Minibinder variants against the Pseudomonas DUF3077 domain-containing protein

The target was a DUF3077 domain-containing protein from Pseudomonas, possibly a single domain of it.

Target sequence: MTSPAEHKTPGHTQFTKVNKEGRMLFRVNPGISIDEALEVASHLQFFANQFAFDAAMTDNCERLSWASYYLGEMAKALIDDVTDGLFLARPDQ

Starting minibinder, the first template: SKEEYKKQMLAYYKFIGLILKLFGIDEKRRKKIVSEIKDYVKNGSKEETIKLVEDLLKDLEDLNSPIASTIVIVSVDVFFKLKEKIKNA

The predicted pose of the binder on its target:
Amino acid sequence: MTSPAEHKTPGHTQFTKVNKEGRMLFRVNPGISIDEALEVASHLQFFANQFAFDAAMTDNCERLSWASYYLGEMAKALIDDVTDGLFLARPDQ
Amino acid sequence: SKEEYKKQMLAYYKFIGLILKLFGIDEKRRKKIVSEIKDYVKNGSKEETIKLVEDLLKDLEDLNSPIASTIVIVSVDVFFKLKEKIKNA
Repeated sequence: MTSPAEHKTPGHTQFTKVNKEGRMLFRVNPGISIDEALEVASHLQFFANQFAFDAAMTDNCERLSWASYYLGEMAKALIDDVTDGLFLARPDQ
Repeated sequence: SKEEYKKQMLAYYKFIGLILKLFGIDEKRRKKIVSEIKDYVKNGSKEETIKLVEDLLKDLEDLNSPIASTIVIVSVDVFFKLKEKIKNA
């Protein structure tokens, strides 16, 4: 029986579409501690927000918008995979 | 203030390290890449620094290289803006 602090990402969440059929380029790695995954997600979202803010204040903001988009996808994928791991570990499932 | 700009610059260097780690680059190579970017920001031009990033990251898997490069290149733009703000503060 693992405690909540010992739960790991299951590695189920894929992200970043590469074609119309919905094939994904990346997958969250299995076995990342929840604490580390959430810390990384927080850092990624911080910079995604900084780039989004800068893009709103900048003419010719295409690169900033793409950077924000990619970082946001990474952060969301980590959070989703953490959530999936926590759901699978709940005693009442 | 000048201290805040320097602190932001440090945060972006740590961010680049995180991105490189997420793309699977080992610690020794990550430290080398960040060091070379710092040197080019100090001594070179933005265009030269962007070229350096593209060259250093081109051996990643097919689609990983453009995505990693886009994120790091945007950070290069920020480095040169912060460098000017520190200079003018």

All structures and binding effects described here were computed, and none was measured.

The first mutant, P66K in helix 4 of the binder, was predicted to boost binding. Neither the proline nor the lysine kept up any contact with the target, so the interface offered no explanation. Proline lacks a backbone amide hydrogen and restricts the chain, and its removal may have let the helix settle more comfortably. P66K was carried into the template.

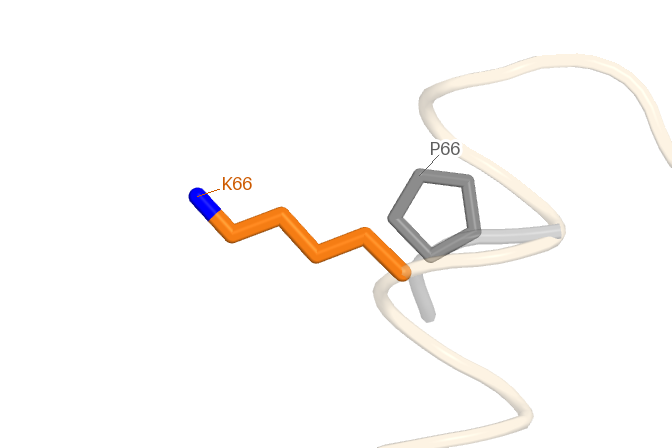
P66K with the old side chain in gray and the new in orange; target residues, blue in the close-ups, are too distant to appear here. Dashes in these pictures mark polar contacts in a single prediction; the discussion ignores those that don't recur across predictions.

I67F, at the next position along helix 4, was expected to reduce affinity sharply. The isoleucine had rested against target F26, in a loop, and target Y70, in a helix. The mutant could not be placed reliably on the target, so crowding by the larger, rigid ring was only a possible cause. The template kept I67.

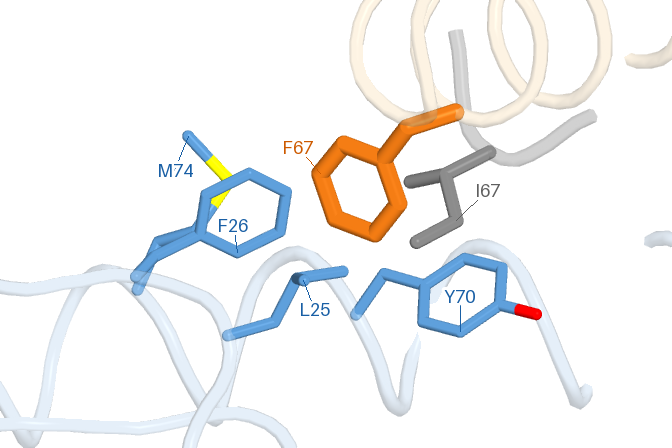
Binder I67F with target L25, F26, Y70 and M74.

The helix 4 replacement T70I was computed to be strongly unfavorable. Threonine had lain against target R63, W66 and A67, whereas isoleucine retained only A67. Both side chains branch close to the backbone, but isoleucine is larger and has no hydroxyl, which suggested that this spot suited a compact, partly polar residue. The mutant was set aside.

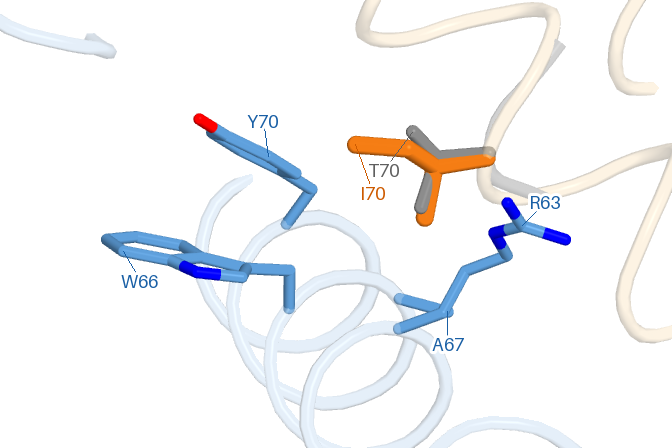
Binder T70I beside target R63, W66, A67 and Y70.

In helix 1, F15M was predicted to diminish binding greatly. The phenylalanine had nestled among target F47, F51 and L71, and with methionine no dependable binding arrangement emerged. Methionine is hydrophobic but thin and flexible, and it probably could not supply the broad face that a ring presents to aromatic neighbors. Binder F15 was retained.

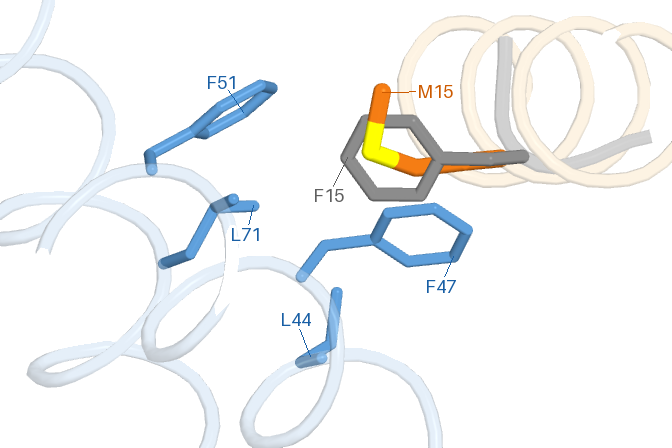
Binder F15M among target L44, F47, F51 and L71.

V74A, in helix 4, was expected to enhance affinity. Valine had touched target F51, R63, L64 and A67, and alanine reached only F51 and R63, but the surrounding helix gained contacts relative to the template. Binder T70 met target Y70, binder V78 met target F51, and binder D77 formed a salt bridge with target R63. The smaller side chain apparently let the helix sit closer. The template became P66K+V74A.

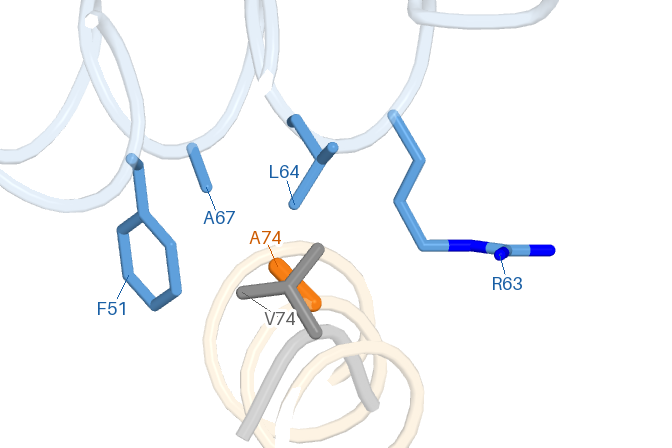
Binder V74A facing target F51, R63, L64 and A67.

The helix 1 mutant A11S was computed to be essentially neutral. Alanine and serine both just grazed target F47, so the added hydroxyl seemed to have little to gain or disturb at this margin of the interface. It was not adopted.

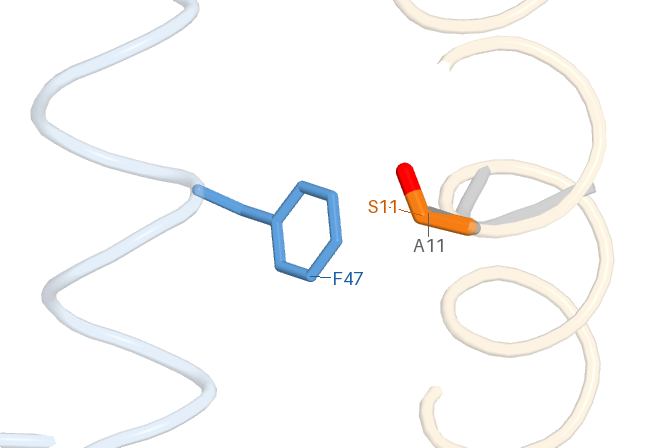
Binder A11S near target F47.

Replacing a helix 1 ring with a charged side chain, F23R was predicted to diminish binding severely. Phenylalanine had contacted target F26 and M74, and arginine held on to F26 alone. Elsewhere, binder N64 settled against target F26, while binder K46 came near the similarly charged target R63. The likeliest cost was putting a charge into a hydrophobic patch, perhaps compounded by that repulsion. The template was unchanged.

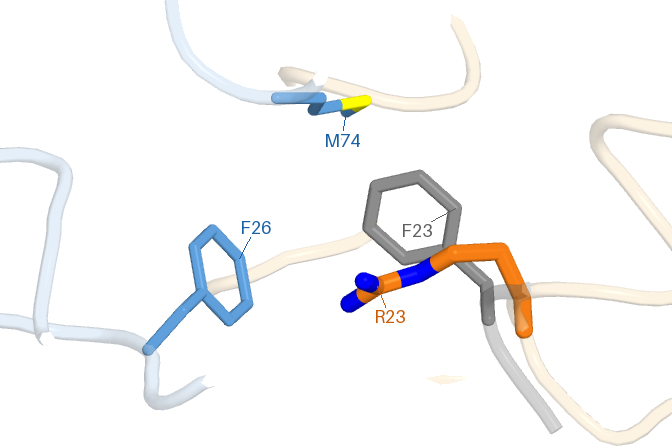
Binder F23R with target F26 and M74.

D77P was computed to be highly unfavorable. The aspartate in helix 4 had lain against target R63 and paired with its positive charge, whereas proline made no lasting contact. Binder V78 also left target F51, although binder N64 gained target F26. Beyond removing the salt bridge, a proline within the helix probably distorted the backbone. D77 stayed.

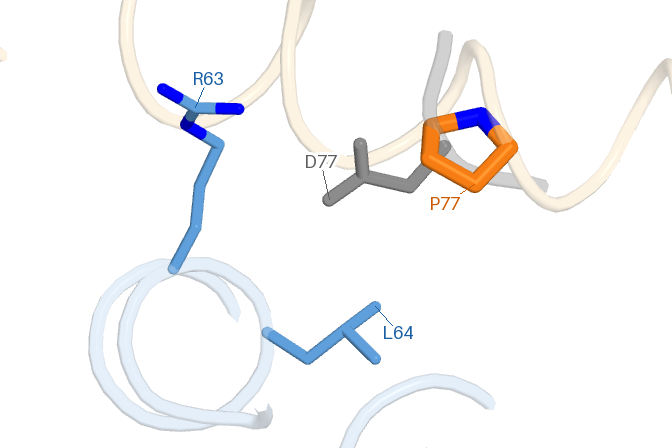
Binder D77P beside target R63 and L64.

Further along helix 4, K81S was expected to leave affinity about where it was. The lysine had only brushed target D54 and T58, and serine made no consistent contact. Such glancing interactions appeared to contribute little, and the template kept its lysine.

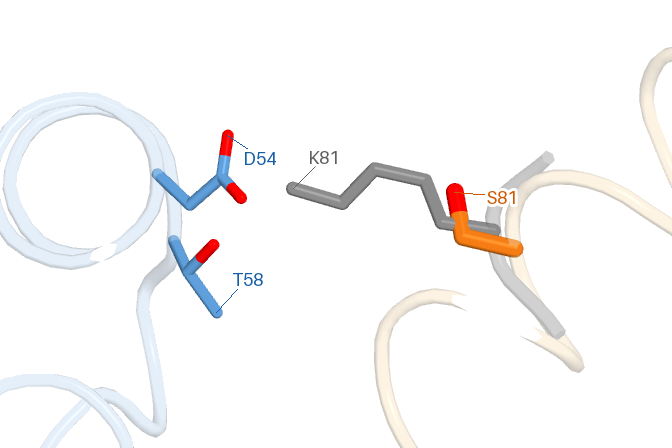
Binder K81S near target D54 and T58.

The Y12L mutant was predicted to diminish binding. From helix 1, tyrosine had spanned target F47 and F51, but leucine reached only F47. A new contact between binder F15 and target L44 did not make up the difference. Hydrophobic character alone seemed insufficient here without the reach of an aromatic ring, and Y12 remained.

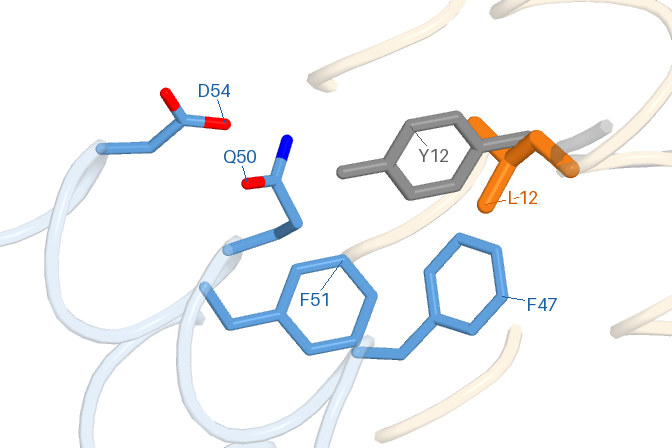
Binder Y12L with target F47, Q50, F51 and D54.

I67F was tried again, now on the template containing V74A, and was expected to reduce affinity. This time the ring could be placed, keeping the isoleucine's partners, target F26 and Y70, and adding target T16 and L25. Binder L22 also gained target V40, but binder F23 lost target M74 and binder T70 lost target A67. The ring seemed to win its contacts at the expense of its neighbors, and it was again dropped.

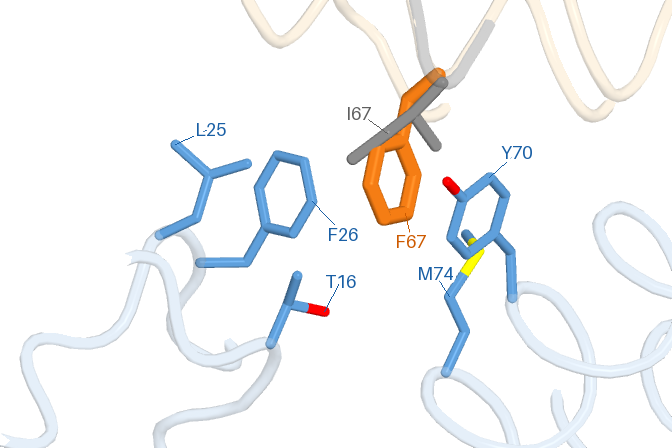
Binder I67F among target T16, L25, F26, Y70 and M74.

No appreciable change in binding was predicted for V78K in helix 4. Valine had made a hydrophobic contact with target F51, while lysine formed a salt bridge with target D54 instead. The two kinds of interaction may have been worth about the same at this position. The template continued with V78.

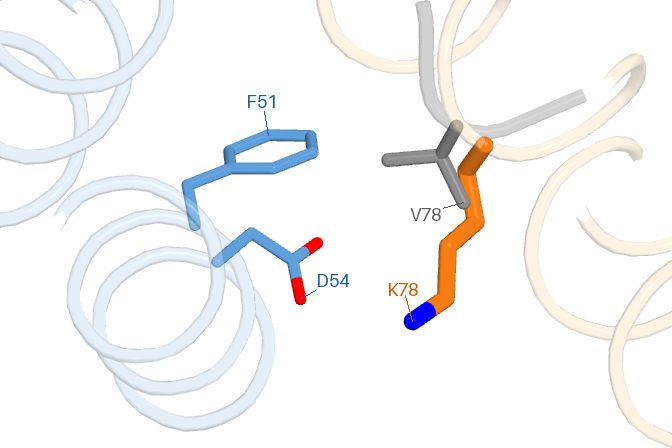
Binder V78K beside target F51 and D54.

F15I was expected to reduce affinity by a wide margin. Where the helix 1 phenylalanine had engaged target F47, F51 and L71, isoleucine met only F47. Binder A11 and I19 picked up target F47 and L71 respectively, but binder T70 parted from target A67 and binder V78 from target F51. Together with F15M, this pointed to a need for the ring's size and flat shape, and the replacement was discarded.

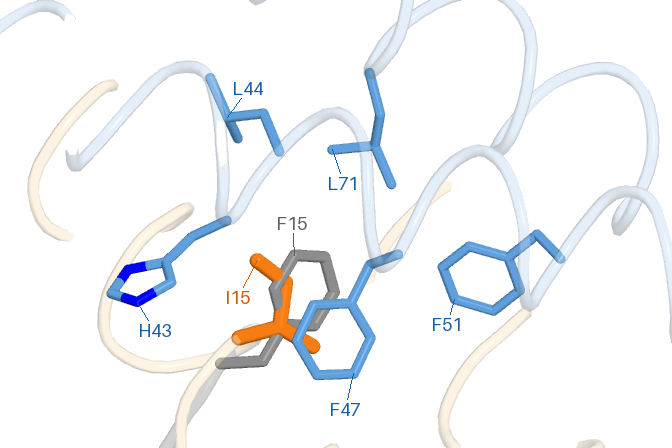
Binder F15I with target H43, L44, F47, F51 and L71.

K81F, in helix 4, was computed to be unfavorable. The lysine's faint touch on target D54 and T58 disappeared, and the ring found no stable partner. Serine had given up the same contacts without penalty, so their loss did not explain the result. Leaving a large hydrophobic group exposed was one possible cost. K81 was kept.

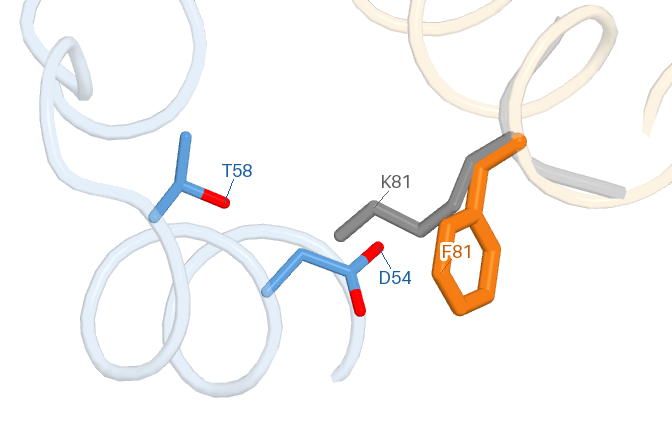
Binder K81F near target D54 and T58.

With A74L, binding was predicted to diminish drastically. Alanine had fitted against target F51 and R63, and the leucine mutant gave no trustworthy model of the complex. Considered alongside valine, this suggested that helix 4 passed so close to the target here that extra bulk held the surfaces apart. The template retained A74.

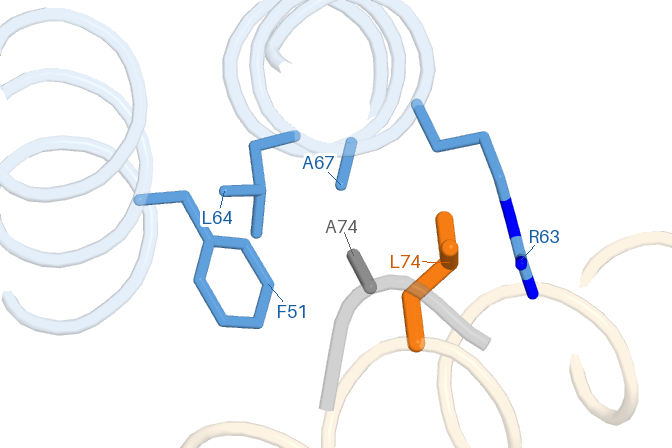
Binder A74L facing target F51, R63, L64 and A67.

N64V, early in helix 4, was computed to be favorable. Asparagine had only skimmed the target loop residues L25 and F26, whereas valine packed against both, plausibly because a nonpolar side chain matched them better than an amide. Binder L22 also gained target V40. The improvement came even though binder I71 lost target A67 and binder K46 approached the positive charge of target R63. The template became N64V+P66K+V74A.

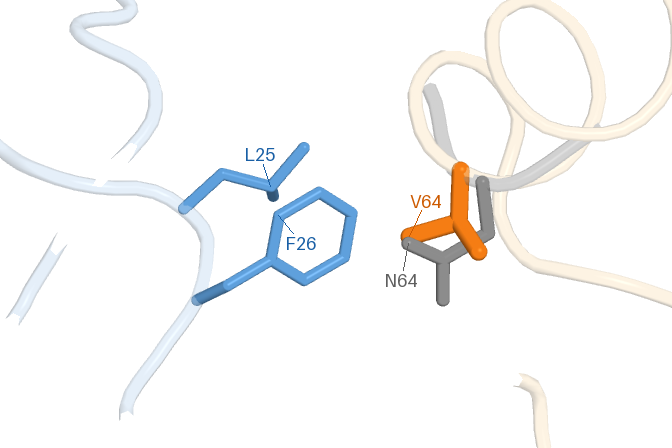
Binder N64V with target L25 and F26.

The helix 1 replacement Y12V was expected to reduce affinity steeply. Tyrosine had covered target F47 and F51, but valine scarcely reached F47. Binder K46 moved away from target R63, yet any relief of repulsion did not rescue the mutant. Although leucine had been tested on an earlier template, the two results suggested a penalty that grew as this side chain shortened. Y12 stayed in place.

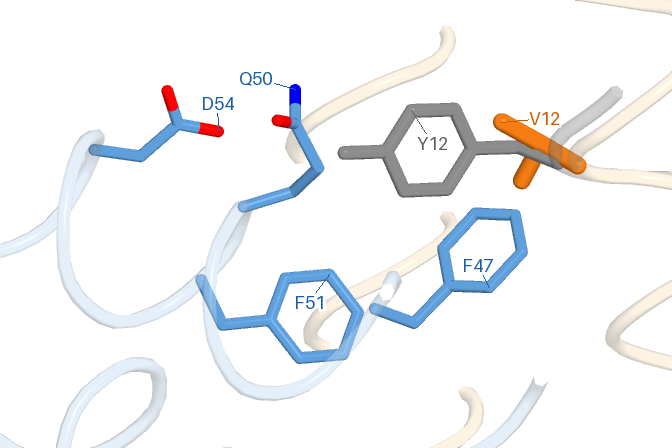
Binder Y12V beside target F47, Q50, F51 and D54.

D77N was predicted to diminish binding. Asparagine resembles aspartate in shape but is uncharged, and the salt bridge and packing from this helix 4 position to target R63 dwindled to a light touch. The like-charge encounter between binder K46 and target R63 also went away. More directly than the proline mutant, this implied that the negative charge itself mattered. The template kept D77.

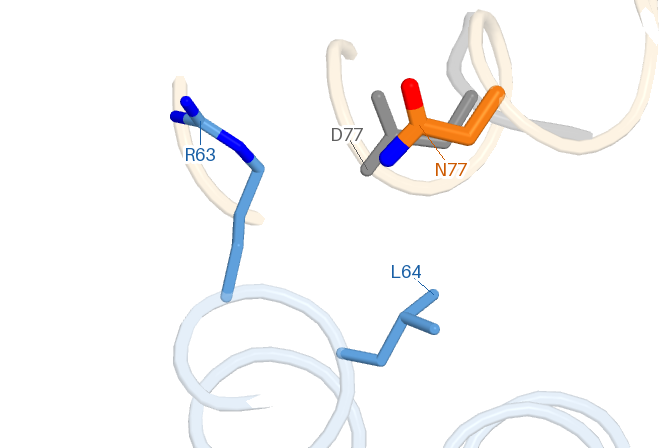
Binder D77N with target R63 and L64.

In helix 1, L22F was computed to be unfavorable. Leucine had sat against V40 and L44 on a target helix, whereas phenylalanine left both and contacted the target's F15 and M74. The larger ring presumably did not fit the leucine's place, and its new partners seemed a poorer substitute. The replacement was not carried forward.

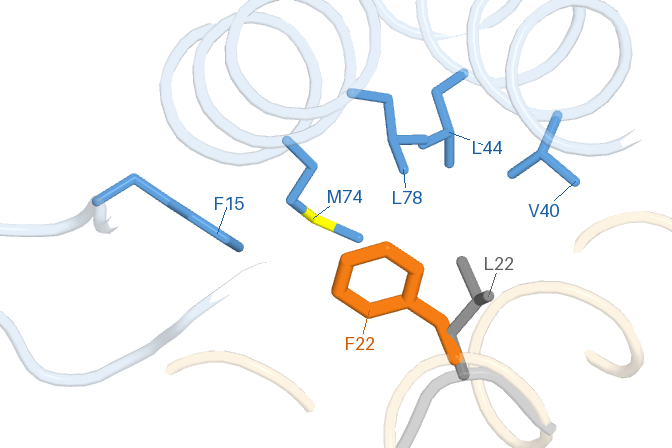
Binder L22F among target F15, V40, L44, M74 and L78.

The best design overall was N64V+P66K+V74A. Its interface was modelled with confidence, and the combination was expected to enhance affinity greatly over the starting minibinder.

Final sequence: SKEEYKKQMLAYYKFIGLILKLFGIDEKRRKKIVSEIKDYVKNGSKEETIKLVEDLLKDLEDLVSKIASTIVIASVDVFFKLKEKIKNA

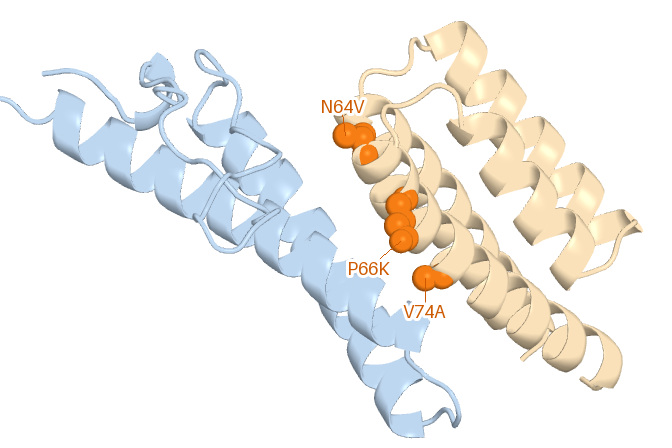
The final complex, with the target in pale blue, the binder in pale orange and the side chains of N64V+P66K+V74A as orange spheres.

The predictions favored a mostly hydrophobic face formed by binder helices 1 and 4. On helix 1, they called for aromatic rings at Y12 and F15 against target F47 and F51, phenylalanine at 23 against target F26 and M74, and leucine at 22 against target V40 and L44. On helix 4, they preferred modest branched side chains at V64 and I67 beside the target loop bearing F26, threonine at 70, a very small residue at 74, and a negative charge at 77 for target R63. Binder L63, I71 and I73 also lined the interface but were never varied. Lysine was preferred to proline at binder position 66 without steadily touching the target, while serine at 11 or 81 and lysine at 78 were tolerated.

The binder changes that the predictions argued against were added bulk at 22, 67, 70 or 74, nonaromatic residues at 12 or 15, arginine at 23, phenylalanine at 81, and proline or loss of the charge at 77. Overall, they favored keeping the rings of helix 1 and the salt bridge to target R63, with side chains in the middle of helix 4 small enough to let it lie close to the target.